Researcher: Which surface of the target does this binder cover? The target is a DUF695 domain-containing protein from Candidatus Melainabacteria bacterium, possibly one domain of it, and the binder is a 67-residue minibinder.
Target sequence: MHMQKTNGLIRHLIFSAVCAATVISFPPSSIGANNPTESWTVGRGEANGKPIFVRINMAVKPGDPKYQVRAVYAINFLHPTRDGRPEKDETAKANEVEDQLNQLISQKDLGKFVAVQTHDGVRKFLFYVESEKVAHDAENALKVPKEYNVNLTVASDPSWMVYGKIRSEHERVHAKK
Starting binder sequence: MKISPFLFVSLKADRETRRRLFDRLEQAPDDPESLLEAAREIAREEGISSEDFIALLAEANVPPLSF

Here is the predicted structure of the unmutated complex.
């Protein structure tokens, strides 16, 4: 019974690891290093005893004066796992919502799509937009099954403080070496 | 201080590519074998060497992470 997978390595990652920055070097020519519109990273951690998953857009400049309204769209999964993760069918629905929001906002240059989070049965999409109207118009244009509860929260955030906190945590983990 | 274990994967790419990674990590059971398999699949898809893969894992789990 000899395993090809290195169970000891992963086990040590999960049970003994302190949160640490992780860097993977890519050949820059095939990745968005020369594509200023998108440069996303992915993170996984734990908050309040449950896993948390994040995607962060690194190709944005915090505090862009054109986009001073923070818009957070939250979707509650109907049947999350006990630890708050969606099954594949609900992931697909959340991805459809994400794509609609990106088309309604980012692709029209009405805002910037800066982060995605899953935690405790909730998927959140974080945008900075030109106005509250932009955020509400996108919410009203969403096509989702009626059983899903999609909530929008808007607030003035000209310094992009919420994004800055998310980005600082990412940078802190990276710098821990 | 209570620091949650947190693994960041700094694979910068377009939104759809990183969403596939995100979905895979989100679907992986929270056990060492499943997380390692997800990381290996990411390395394979991105063309990342085993050295870069080990560096990623070593930063997330200080001891004993050596192969």
């Amino acid at each position: 019974m000899h395993m090809q997978k290195t169970n000891g390595l992963i086990r040590h990652l999960i049970f003994s690891a302190v949160c640490a920055a992780t860097v993977i070097s890519f050949p820059p020519s095939s990745i968005g290093a020369n594509n200023p519109t998108e440069s996303w990273t992915v993170g996984r951690g734990e908050a309040n005893g449950k896993p948390i998953f994040v995607r962060i857009n690194m190709a944005v400049k915090p505090g862009d004066p054109k986009y001073q309204v923070r818009a957070v769209y939250a979707i509650n999964f109907l049947h999350p796992t006990r630890d708050g993760r969606p099954e594949k069918d609900e992931t697909a629905k959340a991805n459809e919502v994400e794509d609609q929001l990106n088309q309604l906002i980012s692709q029209k240059d009405l805002g910037k799509f800066v982060a995605v989070q899953t935690h405790d049965g909730v998927r959140k999409f974080l945008f900075y937009v030109e106005s509250e109207k932009v955020a509400h118009d996108a919410e009203n244009a969403l096509k989702v099954p009626k059983e899903y509860n999609v909530n929008l929260t808007v607030a003035s955030d000209p310094s992009w403080m919420v994004y800055g906190k998310i980005r600082s945590e990412h940078e802190r983990v990276h710098a821990k070496k | 201080m209570k620091i949650s274990p947190f693994l960041f994967v700094s694979l910068k790419a377009d939104r759809e590519t990183r969403r596939r990674l995100f979905d895979r990590l989100e679907q992986a059971p929270d056990d060492p074998e499943s997380l390692l398999e997800a990381a290996r699949e990411i390395a394979r898809e991105e063309g990342i060497s085993s050295e870069d893969f080990i560096a990623l894992l070593a930063e997330a789990n200080v001891p004993p992470l050596s192969f």

Modeller: In the starting model, the binder's first strand pairs with the target strand from Trp40 to Arg44. Its first helix lies beside that strand, where the binder's Arg15 and Arg19 meet the target's acidic Glu98 and Asp99, and the binder's Glu26 meets the target's Arg123. Other binder residues rest on the target's N-terminal stretch, including Thr22, Ile24 and Phe26. All of this comes from modelled structures, so every effect on binding here is a computed prediction, not a measurement.

Researcher: Begin with Leu36 to Asn, in the binder's second helix. What does that leucine do?

Modeller: It has no steady contact with the target. The variant is predicted to bind about as tightly as the incumbent, which stays the starting design. Asn36 now rests against the target's Phe15 and the whole pose shifts, so the contacts don't isolate the effect of the side chain.

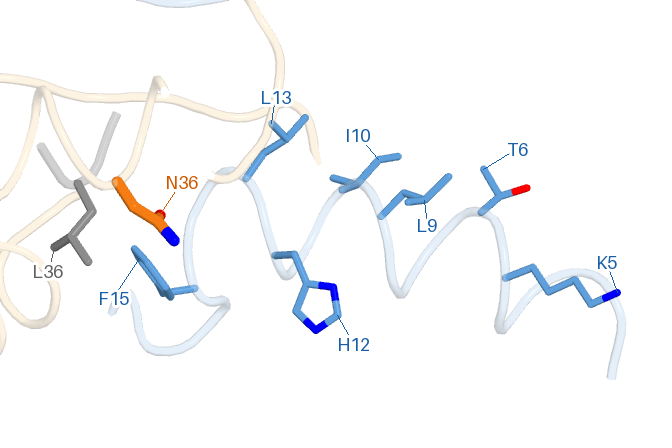
Leu36 to Asn, with the old side chain gray, the new one orange and target residues, including Leu13 and Phe15, blue. The close-ups each come from a single predicted structure, whose polar contacts are dashed; the description keeps to bonds found in a majority of the models.

Researcher: The next variant has three changes in the second helix: Glu33 to Ile, Glu37 to Arg and Glu46 to Arg. Do those glutamates matter to the target?

Modeller: Only Glu46 comes near it, grazing the target's Phe26. Together, the changes are predicted to make the binder hold more weakly, and the incumbent stays. The model settles on no reliable placement for the new side chains, so the contacts offer no explanation and no single change can be blamed.

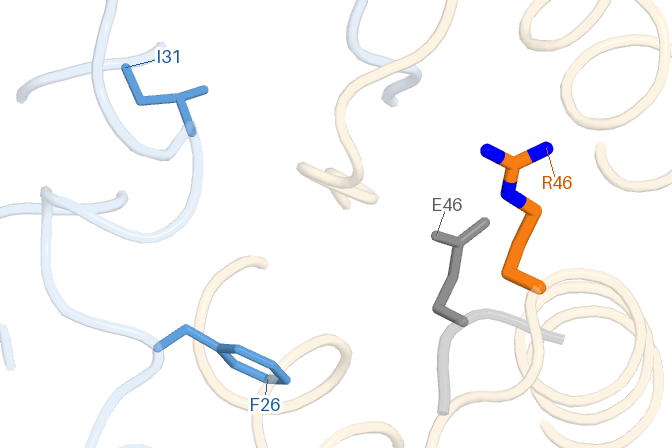
Glu46 to Arg, near the target's Phe26 and Ile31.

Researcher: Now Leu56 to Phe, in the binder's second strand. The leucine sits against the target's Thr22.

Modeller: Predicted binding is about the same, so the incumbent is unchanged. Phe56 rests on the target's Ala21 in a shifted pose. Elsewhere, the binder's Phe6 loses its contacts with the target's Arg44 and Gly45, which may offset anything the larger ring adds.

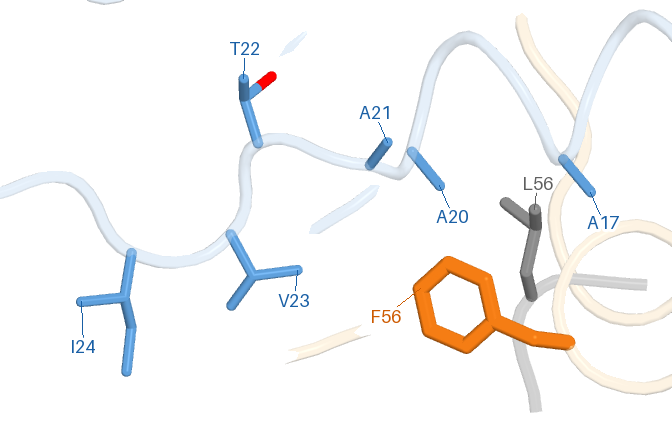
Leu56 to Phe, near the target's Ala21 and Thr22.

Researcher: Arg18 to Ala removes a long, charged side chain from the first helix. What is it touching?

Modeller: The target's Trp40 and Val42, with no acidic partner. This variant is predicted to bind far more tightly and becomes the incumbent. Ala18 still meets Trp40, and the pose shifts: the backbone of the binder's Leu11 now bonds with the target's Ser39 and Trp40, and the binder's Asp23 gains a salt bridge to the target's Arg123. A small, uncharged residue probably suits this nonpolar spot better.

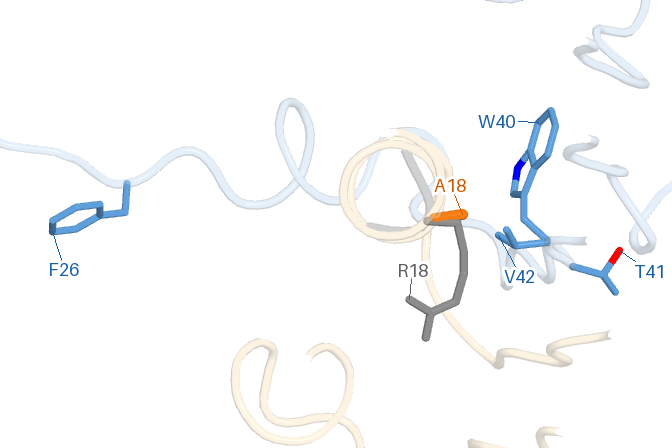
Arg18 to Ala, near the target's Trp40 and Val42.

Researcher: On the same helix, consider Leu25 to Lys. The leucine's side chain only brushes the target's Val42 and Phe53.

Modeller: The variant is predicted to bind more weakly, so the Ala18 design remains the incumbent. Lys25 lies against the target's Phe53 and Arg44, and two positive charges close together probably repel. The binder's Asp30 also loses its salt bridge to the target's Arg85.

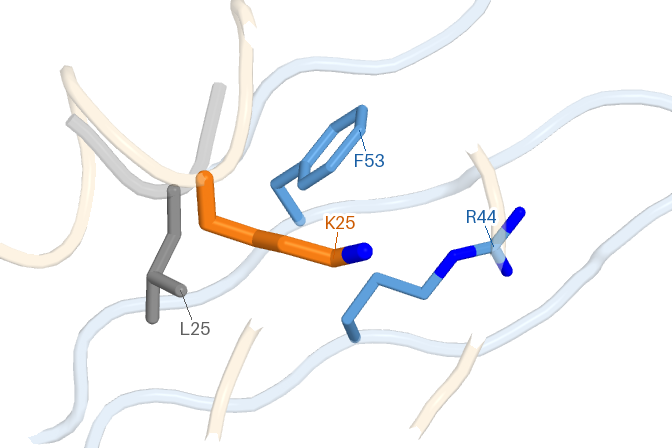
Leu25 to Lys, near the target's Arg44 and Phe53, with the old binder laid onto the new pose.

Researcher: What about Phe6 to Met, in the first strand?

Modeller: Phe6 covers the target's Gly43, Arg44, Gly45 and Ile52. Swapping it is predicted to leave binding roughly level, and the incumbent holds. Met6 keeps only the Gly45 contact in a shifted pose. Both side chains are large and nonpolar, which may be why the loss costs so little.

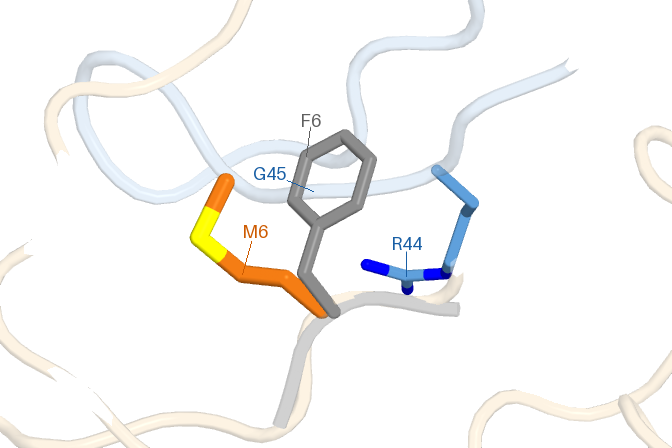
Phe6 to Met, near the target's Arg44 and Gly45, with the old binder laid onto the new pose.

Researcher: One position earlier, Pro5 to Gln. Does that proline reach the target?

Modeller: Just a light touch on Arg44. No real difference in binding is predicted, and the incumbent stays. Gln5 grazes the target's Arg44 and Gly45. In the shifted pose the binder's Asp23 loses its salt bridge to the target's Arg123, while the binder's Phe67 gains contact with the target's Ala115; these may roughly cancel.

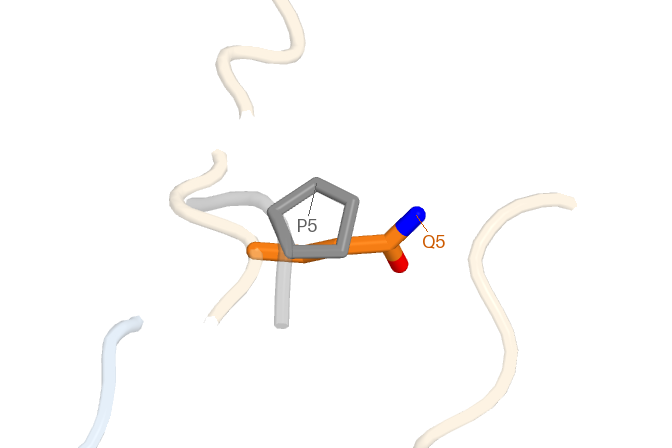
Pro5 to Gln, with the old binder laid onto the new pose and no target residue close enough to be drawn.

Researcher: Leu56 to Phe again, this time with Ala18 in place. Is the leucine's setting different?

Modeller: Yes, it now lies against the target's Val173 and His174. Here the change is predicted to bind far more tightly, and the design with Ala18 and Phe56 becomes the incumbent. Phe56 touches the same two residues, probably covering them more fully with its larger aromatic ring. The binder's Phe22 also reaches the target's Val116, and the backbone of the binder's Asn61 bonds to the target's Glu169.

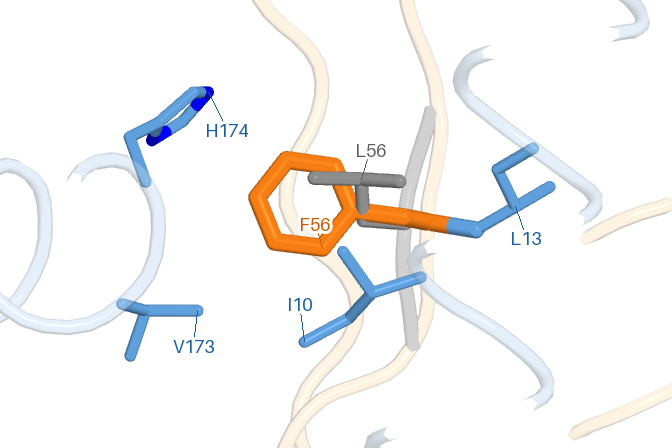
Leu56 to Phe, near the target's Val173 and His174, with the old binder laid onto the new pose.

Researcher: Asp14 to Pro sits in the loop before the first helix. The aspartate lightly touches the target's Glu38 and Trp40.

Modeller: Predicted binding barely moves, and the incumbent is kept. Pro14 makes the same light contacts. The binder's Leu11 loses its backbone bond to the target's Ser39, but the binder's Glu16 no longer sits near the like-charged Asp99 of the target, so a loss and a relief may balance.

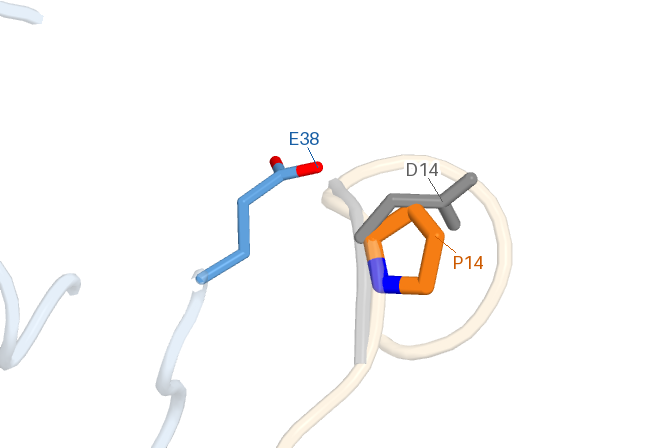
Asp14 to Pro, near the target's Glu38.

Researcher: The next variant combines Leu7 to Tyr, Ala18 to Leu and Leu25 to Phe. What do the three old residues do?

Modeller: Leu7 pairs through its backbone with the target's Arg44, Ala18 rests on Trp40, and Leu25 bonds to Arg44 through its backbone. The trio is predicted to bind far more weakly, leaving the incumbent in place. Tyr7 and Phe25 keep those backbone bonds, and Leu18 and Phe25 add contacts with the target's Val42. However, the binder's Leu11 loses its backbone bonds to the target's Ser39 and Trp40. The added bulk may disturb that pairing, though the culprit can't be singled out.

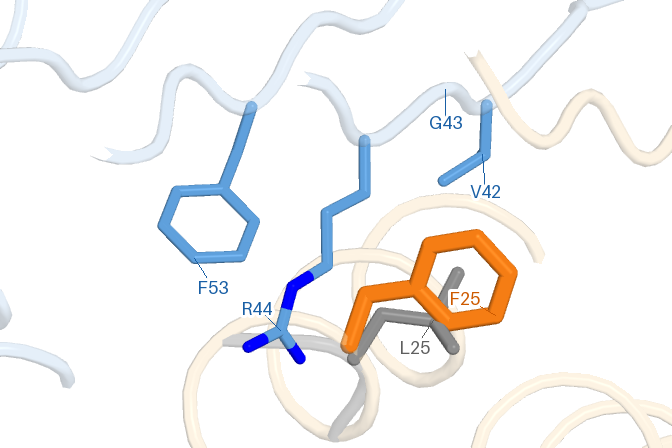
Leu25 to Phe, near the target's Val42, Arg44 and Phe53.

Researcher: Another trio: Arg19 to His in the first helix, Glu33 to Leu in the second, and Leu65 to Ser near the C-terminus.

Modeller: Arg19 forms salt bridges with the target's Glu98 and Asp99, Glu33 touches nothing steadily, and Leu65 lies on Gln117 and Lys124, bonding to both through its backbone. The variant is predicted to bind far more weakly, so the incumbent stands. His19 bonds to the target's Asn95 but loses both salt bridges, a likely cost beside two acidic residues. Ser65 moves to the target's Ile166 and Glu169, and Leu33 still touches nothing, but the changes aren't tested separately.

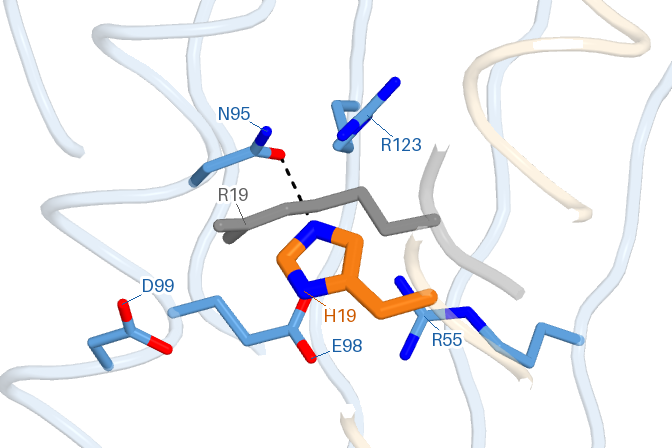
Arg19 to His, near the target's Asn95, Glu98 and Asp99.

Researcher: Then Ser10 to Asn in the first strand, with Pro64 to Ala and Ser66 to Leu in the C-terminal loop. What are the old contacts?

Modeller: Ser10 hydrogen-bonds to the target's His174, Pro64 sits on Ala47, Ile52 and His119, and Ser66 only skims Lys124. Together the changes are predicted to bind more tightly, and this design becomes the incumbent. Asn10 hydrogen-bonds to the target's Thr41 and His170, Ala64 meets Glu169, and Leu66 covers Ile52. A nonpolar leucine probably suits that isoleucine, but the gain belongs to the set.

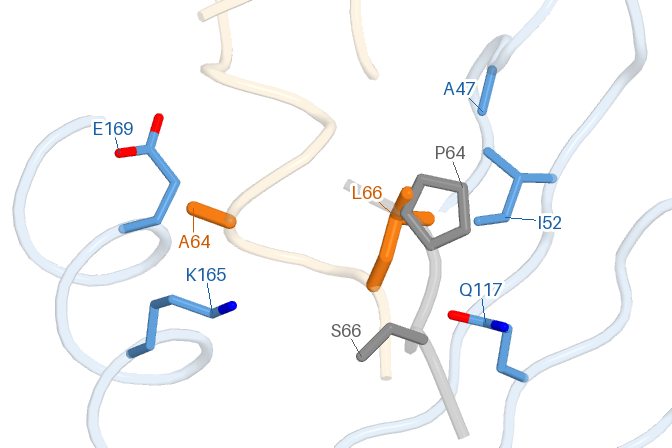
Pro64 to Ala and Ser66 to Leu, near the target's Ala47, Ile52 and Glu169, with the old binder laid onto the new pose.

Researcher: Now Phe6 to Gln, Asn10 to Gln and Asp14 to Arg, all in one variant.

Modeller: Phe6 covers the target's Gly43, Arg44, Gly45, Ile52 and Val54, Asn10 has the two hydrogen bonds just described, and Asp14 skims Glu38 and Trp40. Predicted binding is far weaker, and the incumbent stays. Gln6 keeps only Arg44 and Gly45, Gln10 turns to His174, and Arg14 stays where Asp14 was. A polar side chain is probably a poor match for Ile52 and Val54, though the other changes may contribute.

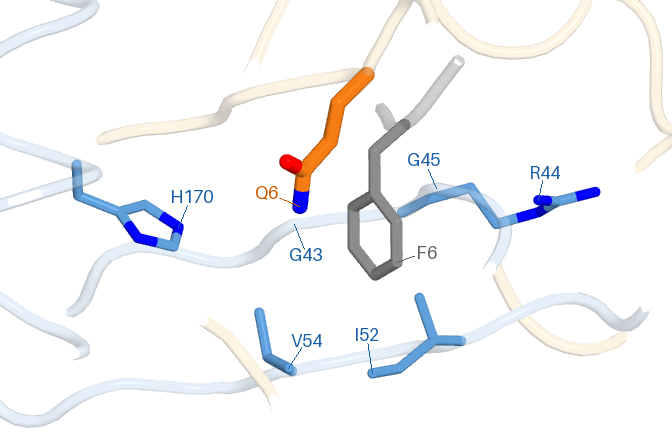
Phe6 to Gln, near the target's Arg44, Ile52 and Val54.

Researcher: Leu11 to Val is a small trim in the first strand. Leu11 bonds through its backbone to the target's Ser39 and Trp40.

Modeller: The two are predicted to bind about equally well, and the incumbent carries on. Val11 keeps both backbone bonds and its side chain touches Trp40, so little of substance seems to change.

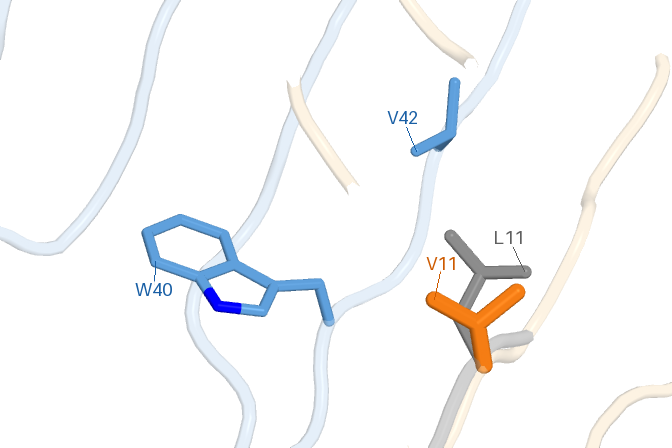
Leu11 to Val, near the target's Trp40 and Val42.

Researcher: Asp14 to Pro returns, now on the design with Asn10, Ala64 and Leu66. The aspartate still only grazes the target's Glu38 and Trp40.

Modeller: This time it is predicted to bind far more weakly, and the incumbent is retained. Pro14's own contacts are unchanged. The differences lie elsewhere: the binder's Asn10 loses its bond to the target's His170, and the binder's Phe6 loses Ile52. Those losses may matter, but they don't clearly account for so large a drop.

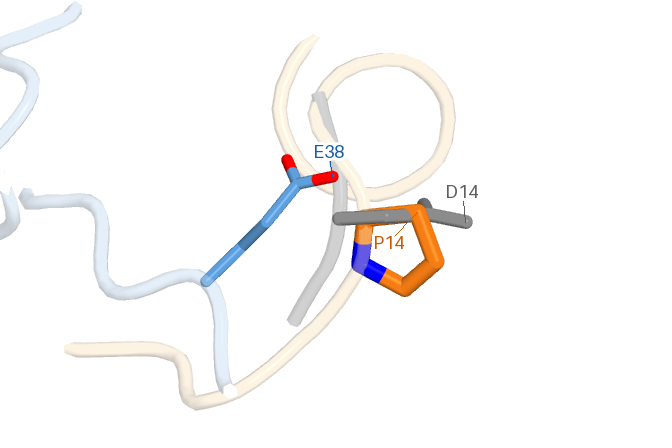
Asp14 to Pro in the later design, near the target's Glu38.

Researcher: What of Val9 to Leu, Lys12 to His and Ala13 to Tyr together, along the first strand and into the loop?

Modeller: Val9 pairs through its backbone with the target's Val42, Lys12 skims Glu38, and Ala13 bonds to Glu38 through its backbone. The variant is predicted to bind far more weakly, so the incumbent is not replaced. Leu9 keeps its pairing, His12 bonds to Ser39, and Tyr13's backbone bond moves to Trp40. The binder's Asn10 loses its hydrogen bonds to the target's Thr41 and His170, a plausible part of the cost, but the three changes can't be separated.

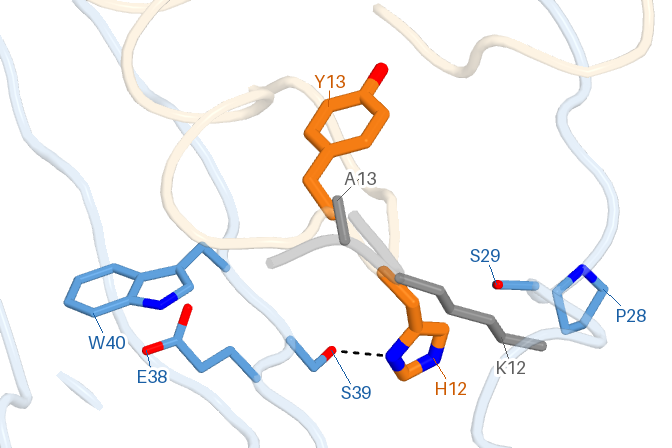
Lys12 to His and Ala13 to Tyr, near the target's Glu38, Ser39 and Trp40.

Researcher: Which design is best overall?

Modeller: The one carrying Arg18 to Ala, Leu56 to Phe, Ser10 to Asn, Pro64 to Ala and Ser66 to Leu. It is predicted to bind far more tightly than the starting design.
Final binder sequence: MKISPFLFVNLKADRETARRLFDRLEQAPDDPESLLEAAREIAREEGISSEDFIAFLAEANVPALLF

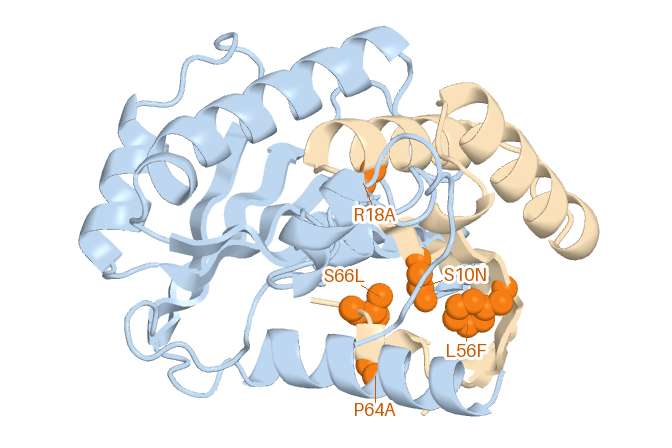
The whole final complex, with the target pale blue, the binder pale orange and the side chains that differ from the start as orange spheres.

Researcher: So what does this target want from a binder?

Modeller: The predictions favor a first strand that keeps its backbone pairing with the target's Trp40, Val42 and Arg44. At position 6 they favor a large nonpolar side chain: Met is about as good as Phe, while Gln appears only in a much weaker trio. Position 11 accepts Leu or Val.

On the first helix, a small residue at 18 suits Trp40; Ala clearly beats Arg, while Leu is seen only in a failing combination. Position 25 favors Leu over Lys, which brings positive charge to Arg44. Arg19 is worth keeping opposite Glu98 and Asp99, though His there is tested only alongside other changes.

Phe at 56 is favored when it faces Val173 and His174; in the starting pose, away from them, it gains nothing. Asn10, Ala64 and Leu66 help as a set, with their separate shares unknown. Asp14 is safest left alone, since Pro is neutral in one design and costly in a later one.

What to avoid, then, is positive charge beside Arg44, lost acid-base pairs and, more tentatively, polar side chains over Ile52 and Val54. A change is also best judged again whenever the design around it moves.